Interviewer: The target is the DNA mimic protein DMP19 C-terminal domain-containing protein from Nocardioides marmoriginsengisoli: MPGRPVPGARRRLRGTRQPRLTPEMSEDDRVDPFLLPAPASATGSFRYVFEHLATTIAAEPSSYDALSPDQHIVLALGTLRRDVSADGFGGYLGNVGRDRALDAQAAASLIGHAWQVLISAAVDRDPSDDFRDLDSVFADLEDDQSVDAVLDEYVWATRDAFFG

The starting binder is an 83-residue miniprotein: MSIKDLIALLKVNKTIKGKTDDPDEIDGDFEKIMELIKPVAPDINDEDYDIIVEKMKEYLSEEDFYKTLKYLEEQIKKAKKNQ

Predicted structure:
């Protein structure tokens, strides 16, 4: 077999020559915008991923449908925890609407059935009602359970979905 | 499953019963409480037992309390026999 051209002998724009520094064909053009550099440990990984997803979706809301199931779970639970802590269930439901609250209710199976029942009760309540009793229970569950540790372990166990 | 998960569900169930009178919702929550007792029963020590019974009395109706207590004691006894 006579020699054939070596395909791609000079690979990629990876720091070889000046004129080839344009990013049009670089590996950066194929990077999933939702993936992050891996952190050093599981601790804090849920918040780290959530804040990136929340920022990305705020900048481009149409990207919501492109999230993987695991990314969707992190966004749903992070948004629930942030908004209820800041504004209560009334504020949370006003911000995300019923459909996204039900997504959070399904995702809450990761942290326990009590959370799922609590979210369902909030979703079923008249929007004009007082949510302070449910808000109080939410705060109690946050204080009494190790939700951060559970969610950090989830993110770390499924880290291929979040880090690249 | 943990004892904390059981106590959390008892608390949520009580709060919801104070705002709703939906029989289907009430039945579904109670069945889940019963389902949580079974995996917890092998790990209940005397102090845990007293705490669980106190929370059951605080959060359940009288009828549900006695039904749940009977089931709890059956599951503890069953767990001891299997050791």
């Amino acid at each position: 077999m006579p020699g054939r051209p070596v395909p791609g002998a000079r690979r990629r724009l990876r720091g070889t020559r000046q004129p080839r520094l344009t990013p049009e064909m670089s590996e950066d053009d194929r990077v999933d915008p939702f993936l992050l550099p891996a952190p050093a440990s599981a601790t804090g990984s849920f918040r780290y991923v959530f804040e990136h997803l929340a920022t990305t979706i705020a900048a481009e809301p149409s990207s919501y449908d492109a999230l993987s199931p695991d990314q969707h779970i992190v966004l749903a639970l992070g948004t629930l925890r942030r908004d209820v802590s800041a504004d209560g269930f009334g504020g949370y439901l006003g911000n995300v609407g019923r459909d996204r609250a039900l997504d959070a209710q399904a995702a809450a199976s990761l942290i326990g059935h009590a959370w799922q029942v609590l979210i369902s009760a909030a979703v079923d309540r008249d929007p004009s009602d007082d949510f302070r009793d449910l808000d109080s229970v939410f705060a109690d569950l946050e204080d009494d359970q190790s939700v951060d540790a559970v969610l950090d372990e989830y993110v770390w166990a499924t880290r291929d979905a979040f880090f690249g | 499953m943990s004892i904390k998960d059981l106590i959390a569900l008892l608390k949520v169930n009580k709060t919801i019963k104070g705002k709703t009178d939906d029989p289907d919702e009430i039945d579904g929550d109670f069945e889940k409480i019963m389902e949580l007792i079974k995996p917890v029963a092998p790990d209940i020590n005397d102090e845990d037992y007293d705490i669980i019974v106190e929370k059951m009395k605080e959060y359940l109706s009288e009828e549900d309390f006695y039904k749940t207590l009977k089931y709890l004691e059956e599951q503890i006894k069953k767990a001891k026999k299997n050791q």

Where do they meet?

Designer: Mainly, the binder's first helix lies against target helices bearing nonpolar A114, V117, L118 and V137, bordered by acidic D133, D140 and D144. Residues numbered above 100 are the target's; the rest are the binder's. Every structure and binding outcome here is computed, not measured.

Interviewer: What about V12Y+D29I? V12 rests against A114, V117 and L118; D29, in helix 2, grazes V117.

Designer: Predicted affinity is lower, and no reliable pose emerges. Tyrosine may be too bulky for valine's nonpolar seat.

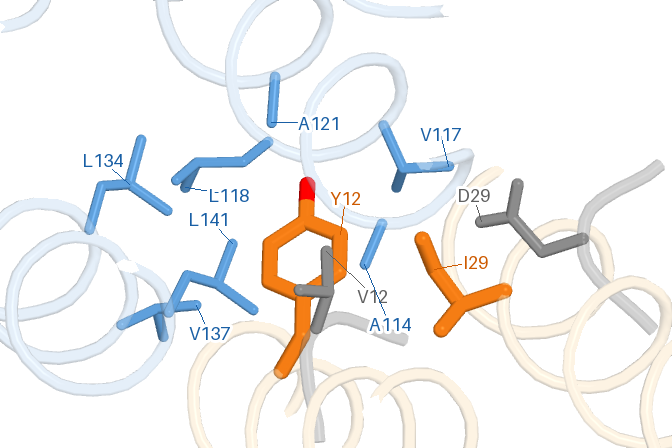
V12Y+D29I near A114, V117 and L118, with old side chains gray, new ones orange and target residues blue. Each close-up shows one of several predicted models, with close polar atoms joined by dashes; the text follows the consensus of the predictions, so the two can differ.

Interviewer: And D5N+A8M? D5 hydrogen-bonds to Q145; A8 brushes A114, L141 and Q145.

Designer: This mutant has lower predicted affinity and an uncertain placement. Methionine might crowd the interface, or the lost charge might matter.

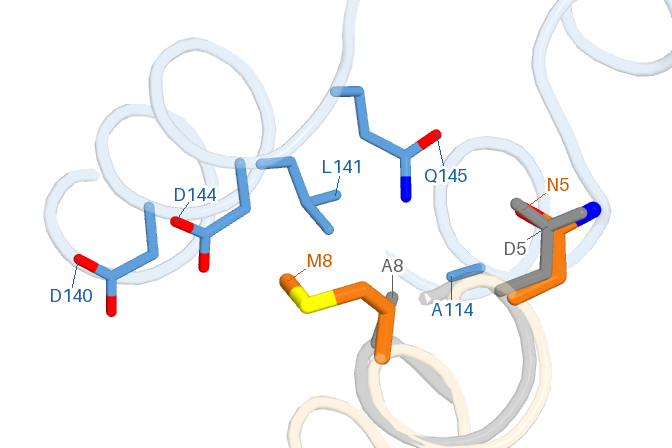
D5N+A8M near A114, L141 and Q145.

Interviewer: L9V+K11N? L9 contacts H113 and A114, while K11 forms salt bridges with D140 and D144.

Designer: Predicted affinity is lower, without a dependable pose. Both side chains shorten, and asparagine cannot make salt bridges.

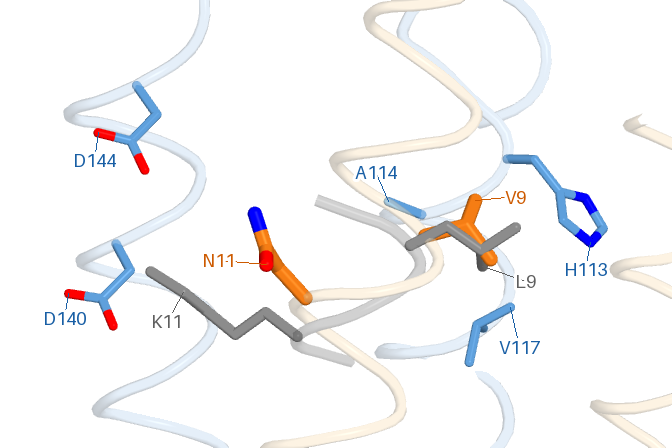
L9V+K11N near H113, A114, D140 and D144.

Interviewer: D5E+T15I? D5 has its bond to Q145, and T15 lies against D133 and V137.

Designer: Predicted affinity is higher, so this becomes the baseline. E5 meets G112 and A114 and hydrogen-bonds to the backbone of H113 and A114; I15 contacts D133 and L134. Elsewhere, K4 pairs with D143, A8 meets L141 and K11 bonds to S136. Glutamate's reach and isoleucine's nonpolar surface may both help.

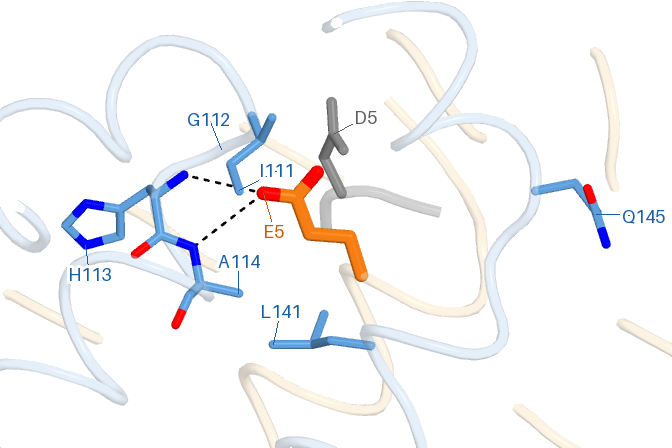
D5E near G112, H113 and A114.

Interviewer: E5D+L9F+K32E? E5 holds that backbone, L9 touches H113, A114 and V117, and K32 leans on H113.

Designer: The mutant's predicted affinity is lower. The pose shifts: E32 hydrogen-bonds to H113, but D5 and F9 both lose A114, and the recent K4, A8 and K11 gains vanish. A shorter acid and bulkier ring may seat the helix differently.

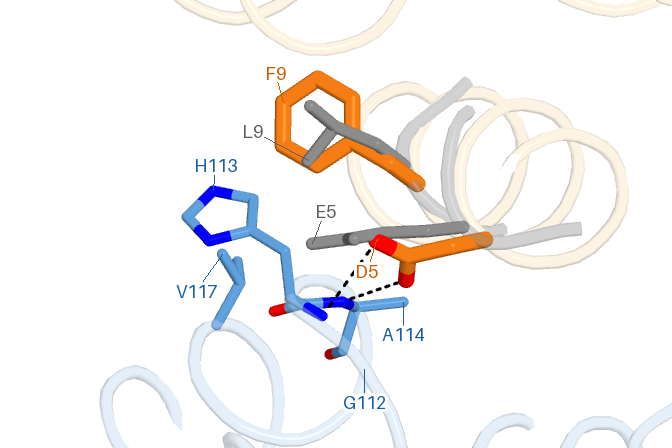
E5D+L9F near H113, A114 and V117, with the old binder overlaid on the new pose.

Interviewer: E5L+L9Y, replacing the same two residues beside H113 and A114?

Designer: Predicted affinity is much lower, and the pose is unresolved. Leucine's side chain cannot hydrogen-bond, and tyrosine may crowd position 9.

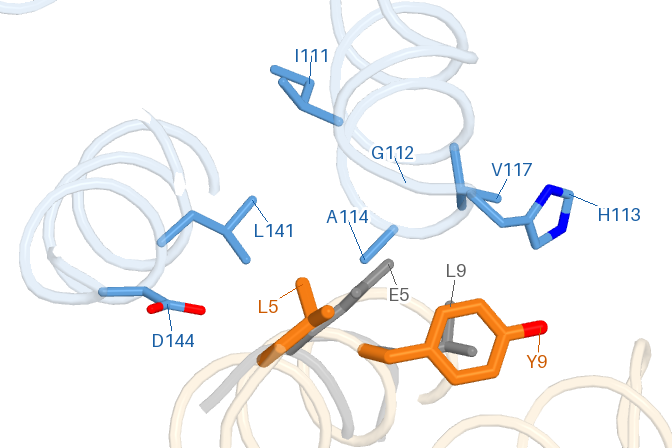
E5L+L9Y near H113, A114 and V117.

Interviewer: K11G+I15A? K11 touches V137, bonds to S136 and pairs with D140; I15 covers D133 and L134.

Designer: Much lower predicted affinity, with no trustworthy pose. Both edits strip away contact surface, and glycine may loosen the helix.

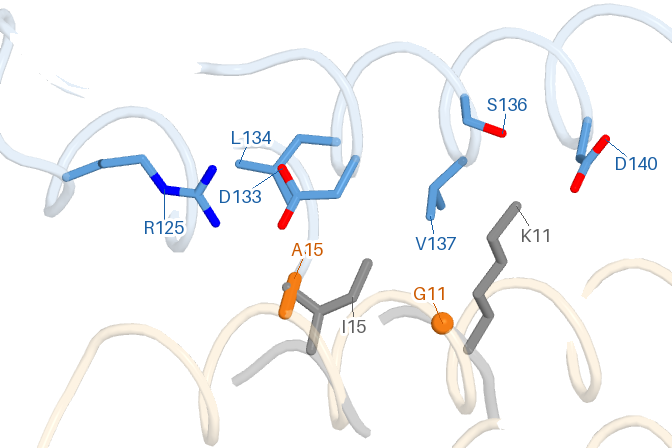
K11G+I15A near D133, L134, V137 and D140.

Interviewer: E5Y+I15R+K19D? E5 binds the target backbone, I15 meets L134, and K19 lies against the like-charged R125.

Designer: Predicted affinity is far lower, and placement is uncertain. Although aspartate could complement R125, losing E5's carboxylate and putting charge beside L134 may cost more.

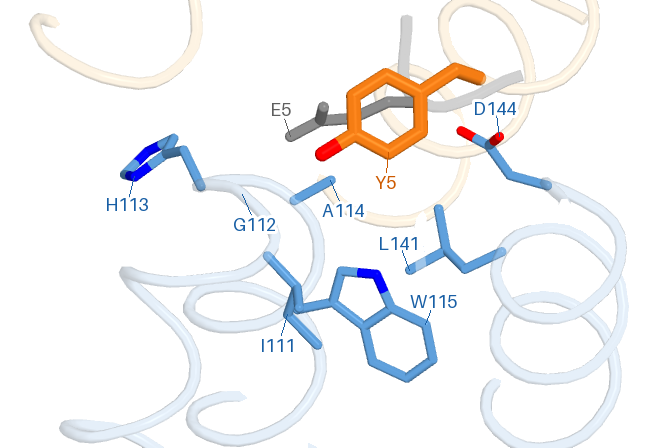
E5Y near G112, H113 and A114.

Interviewer: E5Y+K11M+I15T, changing the partners of A114, D140 and L134?

Designer: Again predicted affinity is far lower, with no convincing pose. Methionine cannot pair with D140, and threonine offers less nonpolar surface. E5Y is a recurring suspect, but never appears alone.

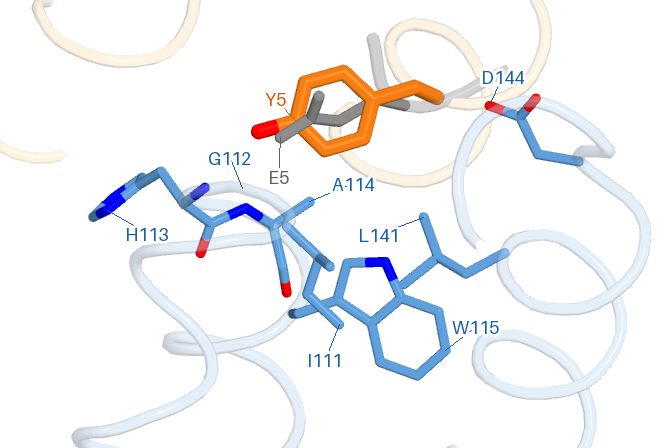
E5Y near H113 and A114, with the mutant overlaid on the earlier pose.

Interviewer: E5D+L9I+I51E? E5 and L9 flank A114; I51, in helix 3, has no lasting target contact.

Designer: Predicted affinity is lower. D5 touches A114 but loses the backbone bonds and nears D144, suggesting repulsion. I9 keeps only A114, and E51 stays clear of the target.

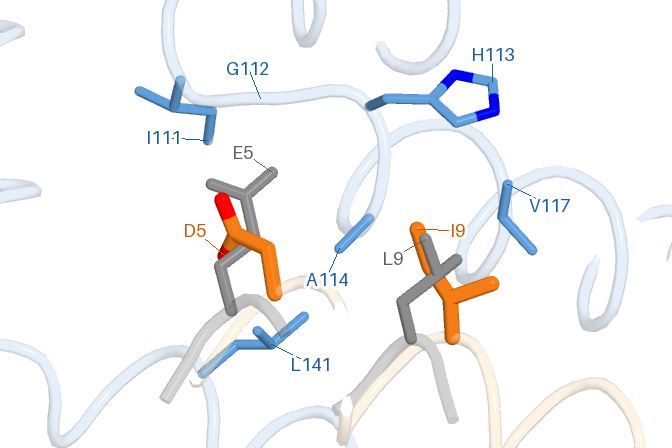
E5D+L9I near H113, A114 and V117.

Interviewer: L9I+K19R+L36D? L9 spans H113, A114 and V117, K19 meets R125, and L36, in helix 2, makes no regular contact.

Designer: This gives higher predicted affinity and a new baseline. R19 remains beside R125 but adds a salt bridge to D129, plausibly through arginine's longer reach. D36 grazes H113, and M1 settles against it. I9 keeps only A114 and E5 loses its backbone bonds, so those bonds appear dispensable.

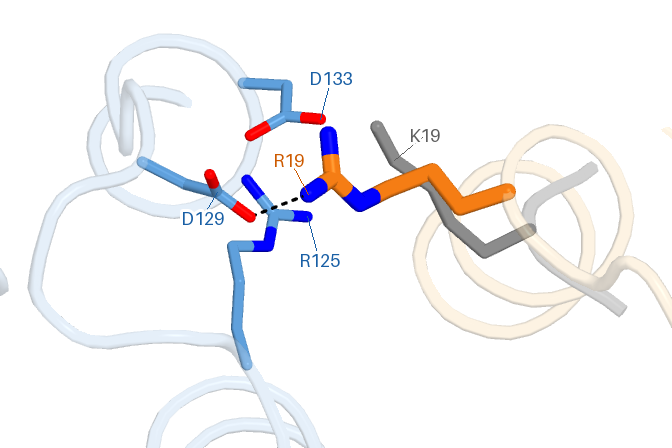
K19R near R125, D129 and D133.

Interviewer: I16K+D64E+L72F? I16 touches A121; D64 and L72, in helix 4, lack steady target contacts.

Designer: Predicted affinity is higher, and all three edits carry forward. K16 still touches A121, presumably with its hydrocarbon stem, while E64 and F72 stay off the target. D36 now hydrogen-bonds to H113 and K4 rests on D144, though K11 loses S136. Lysine may suit this acidic target, but the contacts don't single out a cause.

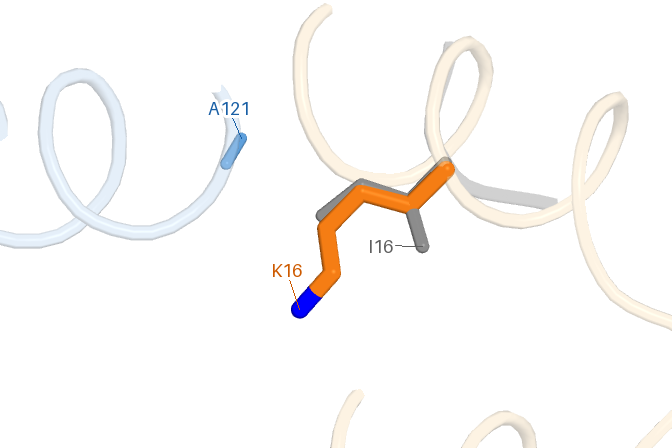
I16K beside A121.

Interviewer: M1S+R19K+E54K? M1 leans on H113, R19 bridges to D129, and E54, in helix 3, is outside the interface.

Designer: Predicted affinity is far lower. S1's backbone bonds to D144 and K11 pairs with D140, but K19 loses steady contact, K54 makes none, and D36's bond to H113 goes. Losing holds at both ends of the site probably hurts.

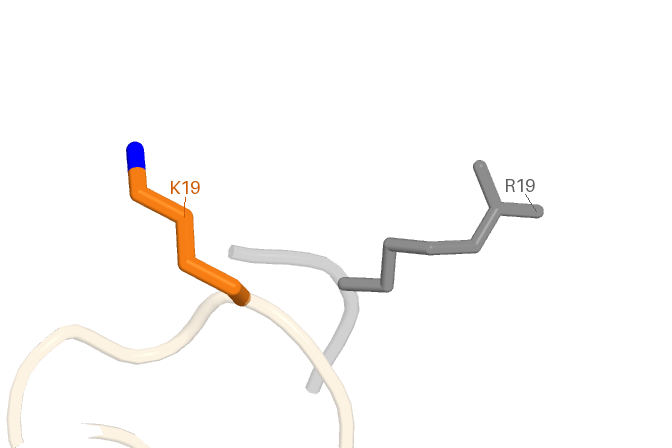
R19K, with the old binder overlaid on the new pose and no target residue close enough to draw.

Interviewer: P39V+I51E+Y59G? These sit in helices 2 and 3, none consistently touching the target.

Designer: The mutant has much lower predicted affinity. The replacements stay off the target, and K11 even pairs with D140, so contacts don't explain it. Charging a nonpolar position and removing an aromatic ring may destabilize the binder's fold.

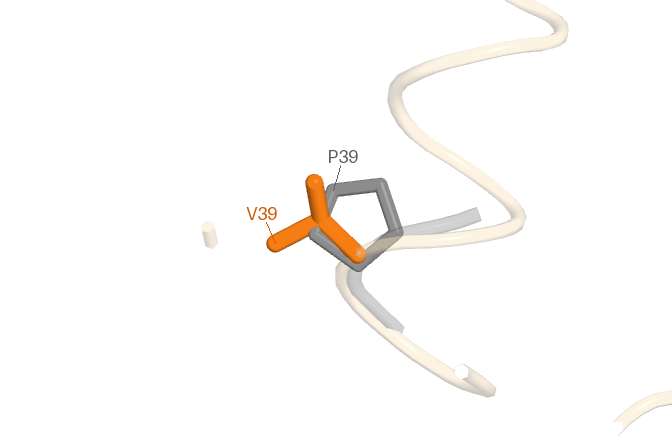
P39V, with no target residue close enough to draw.

Interviewer: I9L+R19E? I9 touches A114, and R19 sits between R125 and D129.

Designer: Predicted affinity is much lower. L9 regains H113 and V117, while M1 loses H113. E19 forms a salt bridge with R125 but gives up D129. That exchange may be unfavorable amid the surrounding acids, though neither edit is isolated.

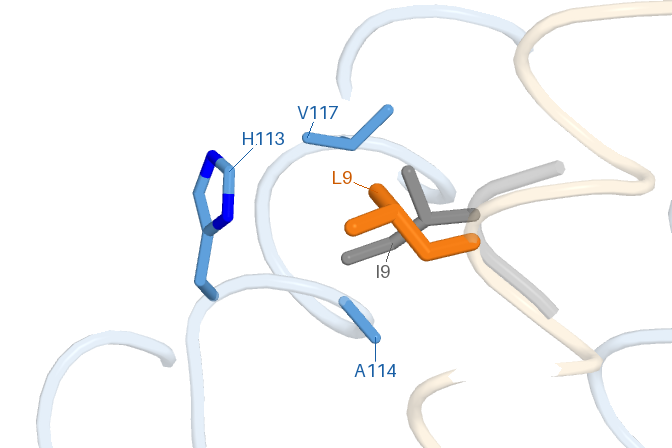
I9L near H113, A114 and V117.

Interviewer: K4R+I15Y+R19N? K4 pairs with D144, I15 contacts D133 and L134, and R19 pairs with D129.

Designer: Lower predicted affinity. Y15 adds V137, and neighboring residues gain contacts too. But R4 and N19 merely touch D144 and R125, and the lost salt bridges may outweigh the extra packing.

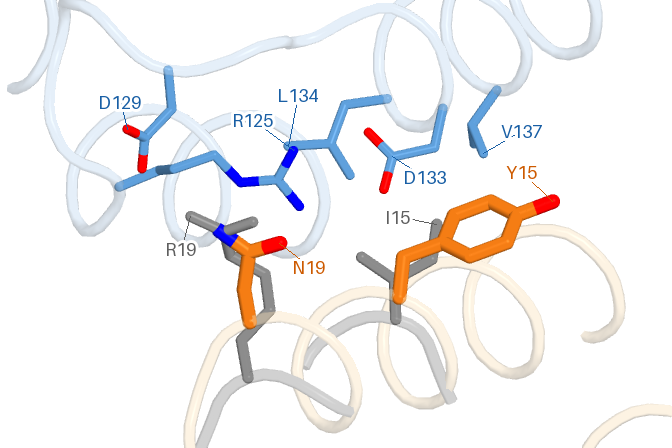
I15Y+R19N near R125, D129, L134 and V137.

Interviewer: A8Y+I15L? A8 sits against L141, and I15 against D133 and L134.

Designer: Predicted affinity is lower. Y8 touches D140, L141 and D144, hydrogen-bonding to D140's backbone and to D144, and L15 keeps isoleucine's partners. E5 and I9 gain contacts, but K4 stops packing against D144 and V12 loses V137. The large ring may displace its neighbors.

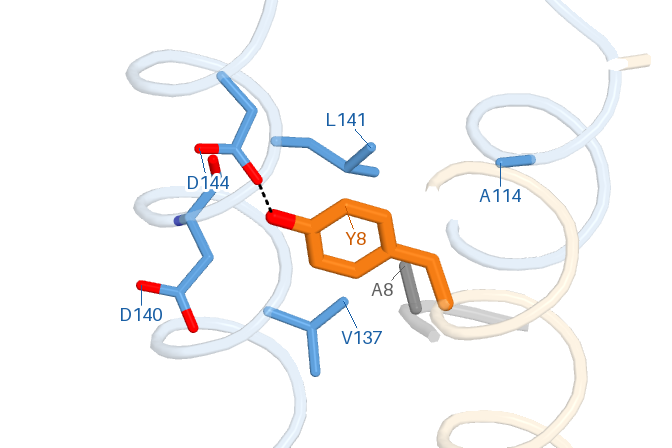
A8Y near D140, L141 and D144.

Interviewer: Which design comes out best?

Designer: The baseline carrying D5E+L9I+T15I+I16K+K19R+L36D+D64E+L72F, with a confidently modelled interface and much higher predicted affinity than the start: MSIKELIAILKVNKIKKGRTDDPDEIDGDFEKIMEDIKPVAPDINDEDYDIIVEKMKEYLSEEEFYKTLKYFEEQIKKAKKNQ

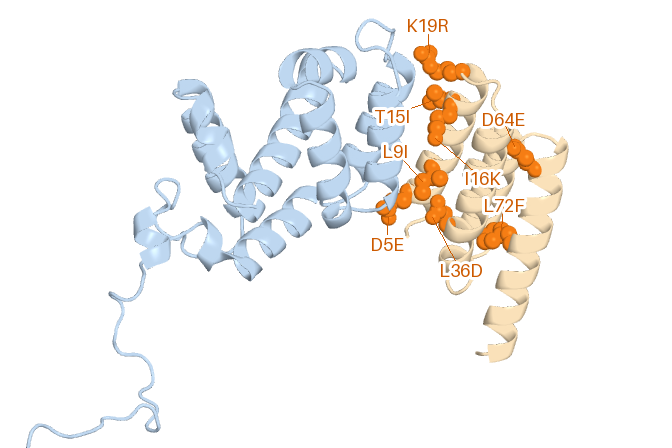
The final complex, with the target pale blue, the binder pale orange and changed side chains as orange spheres.

Interviewer: What does this target want from a binder?

Designer: The predictions favor a compact nonpolar stripe along helix 1: small A8 against L141, I9 against A114, V12 against V117, L118 and V137, and I15 against L134. Around it they favor long charged side chains: K4 pairing with D144, E5 on A114, K11 on V137, K16 on A121 and R19 reaching D129. M1 and D36 hold H113.

They disfavor aromatic rings in the stripe, trimming positions 11 and 15, replacing E5 or R19, and drastic edits to the supporting helices. Since every edit comes with others, these preferences are inferences, and extra contacts alone do not ensure higher predicted affinity.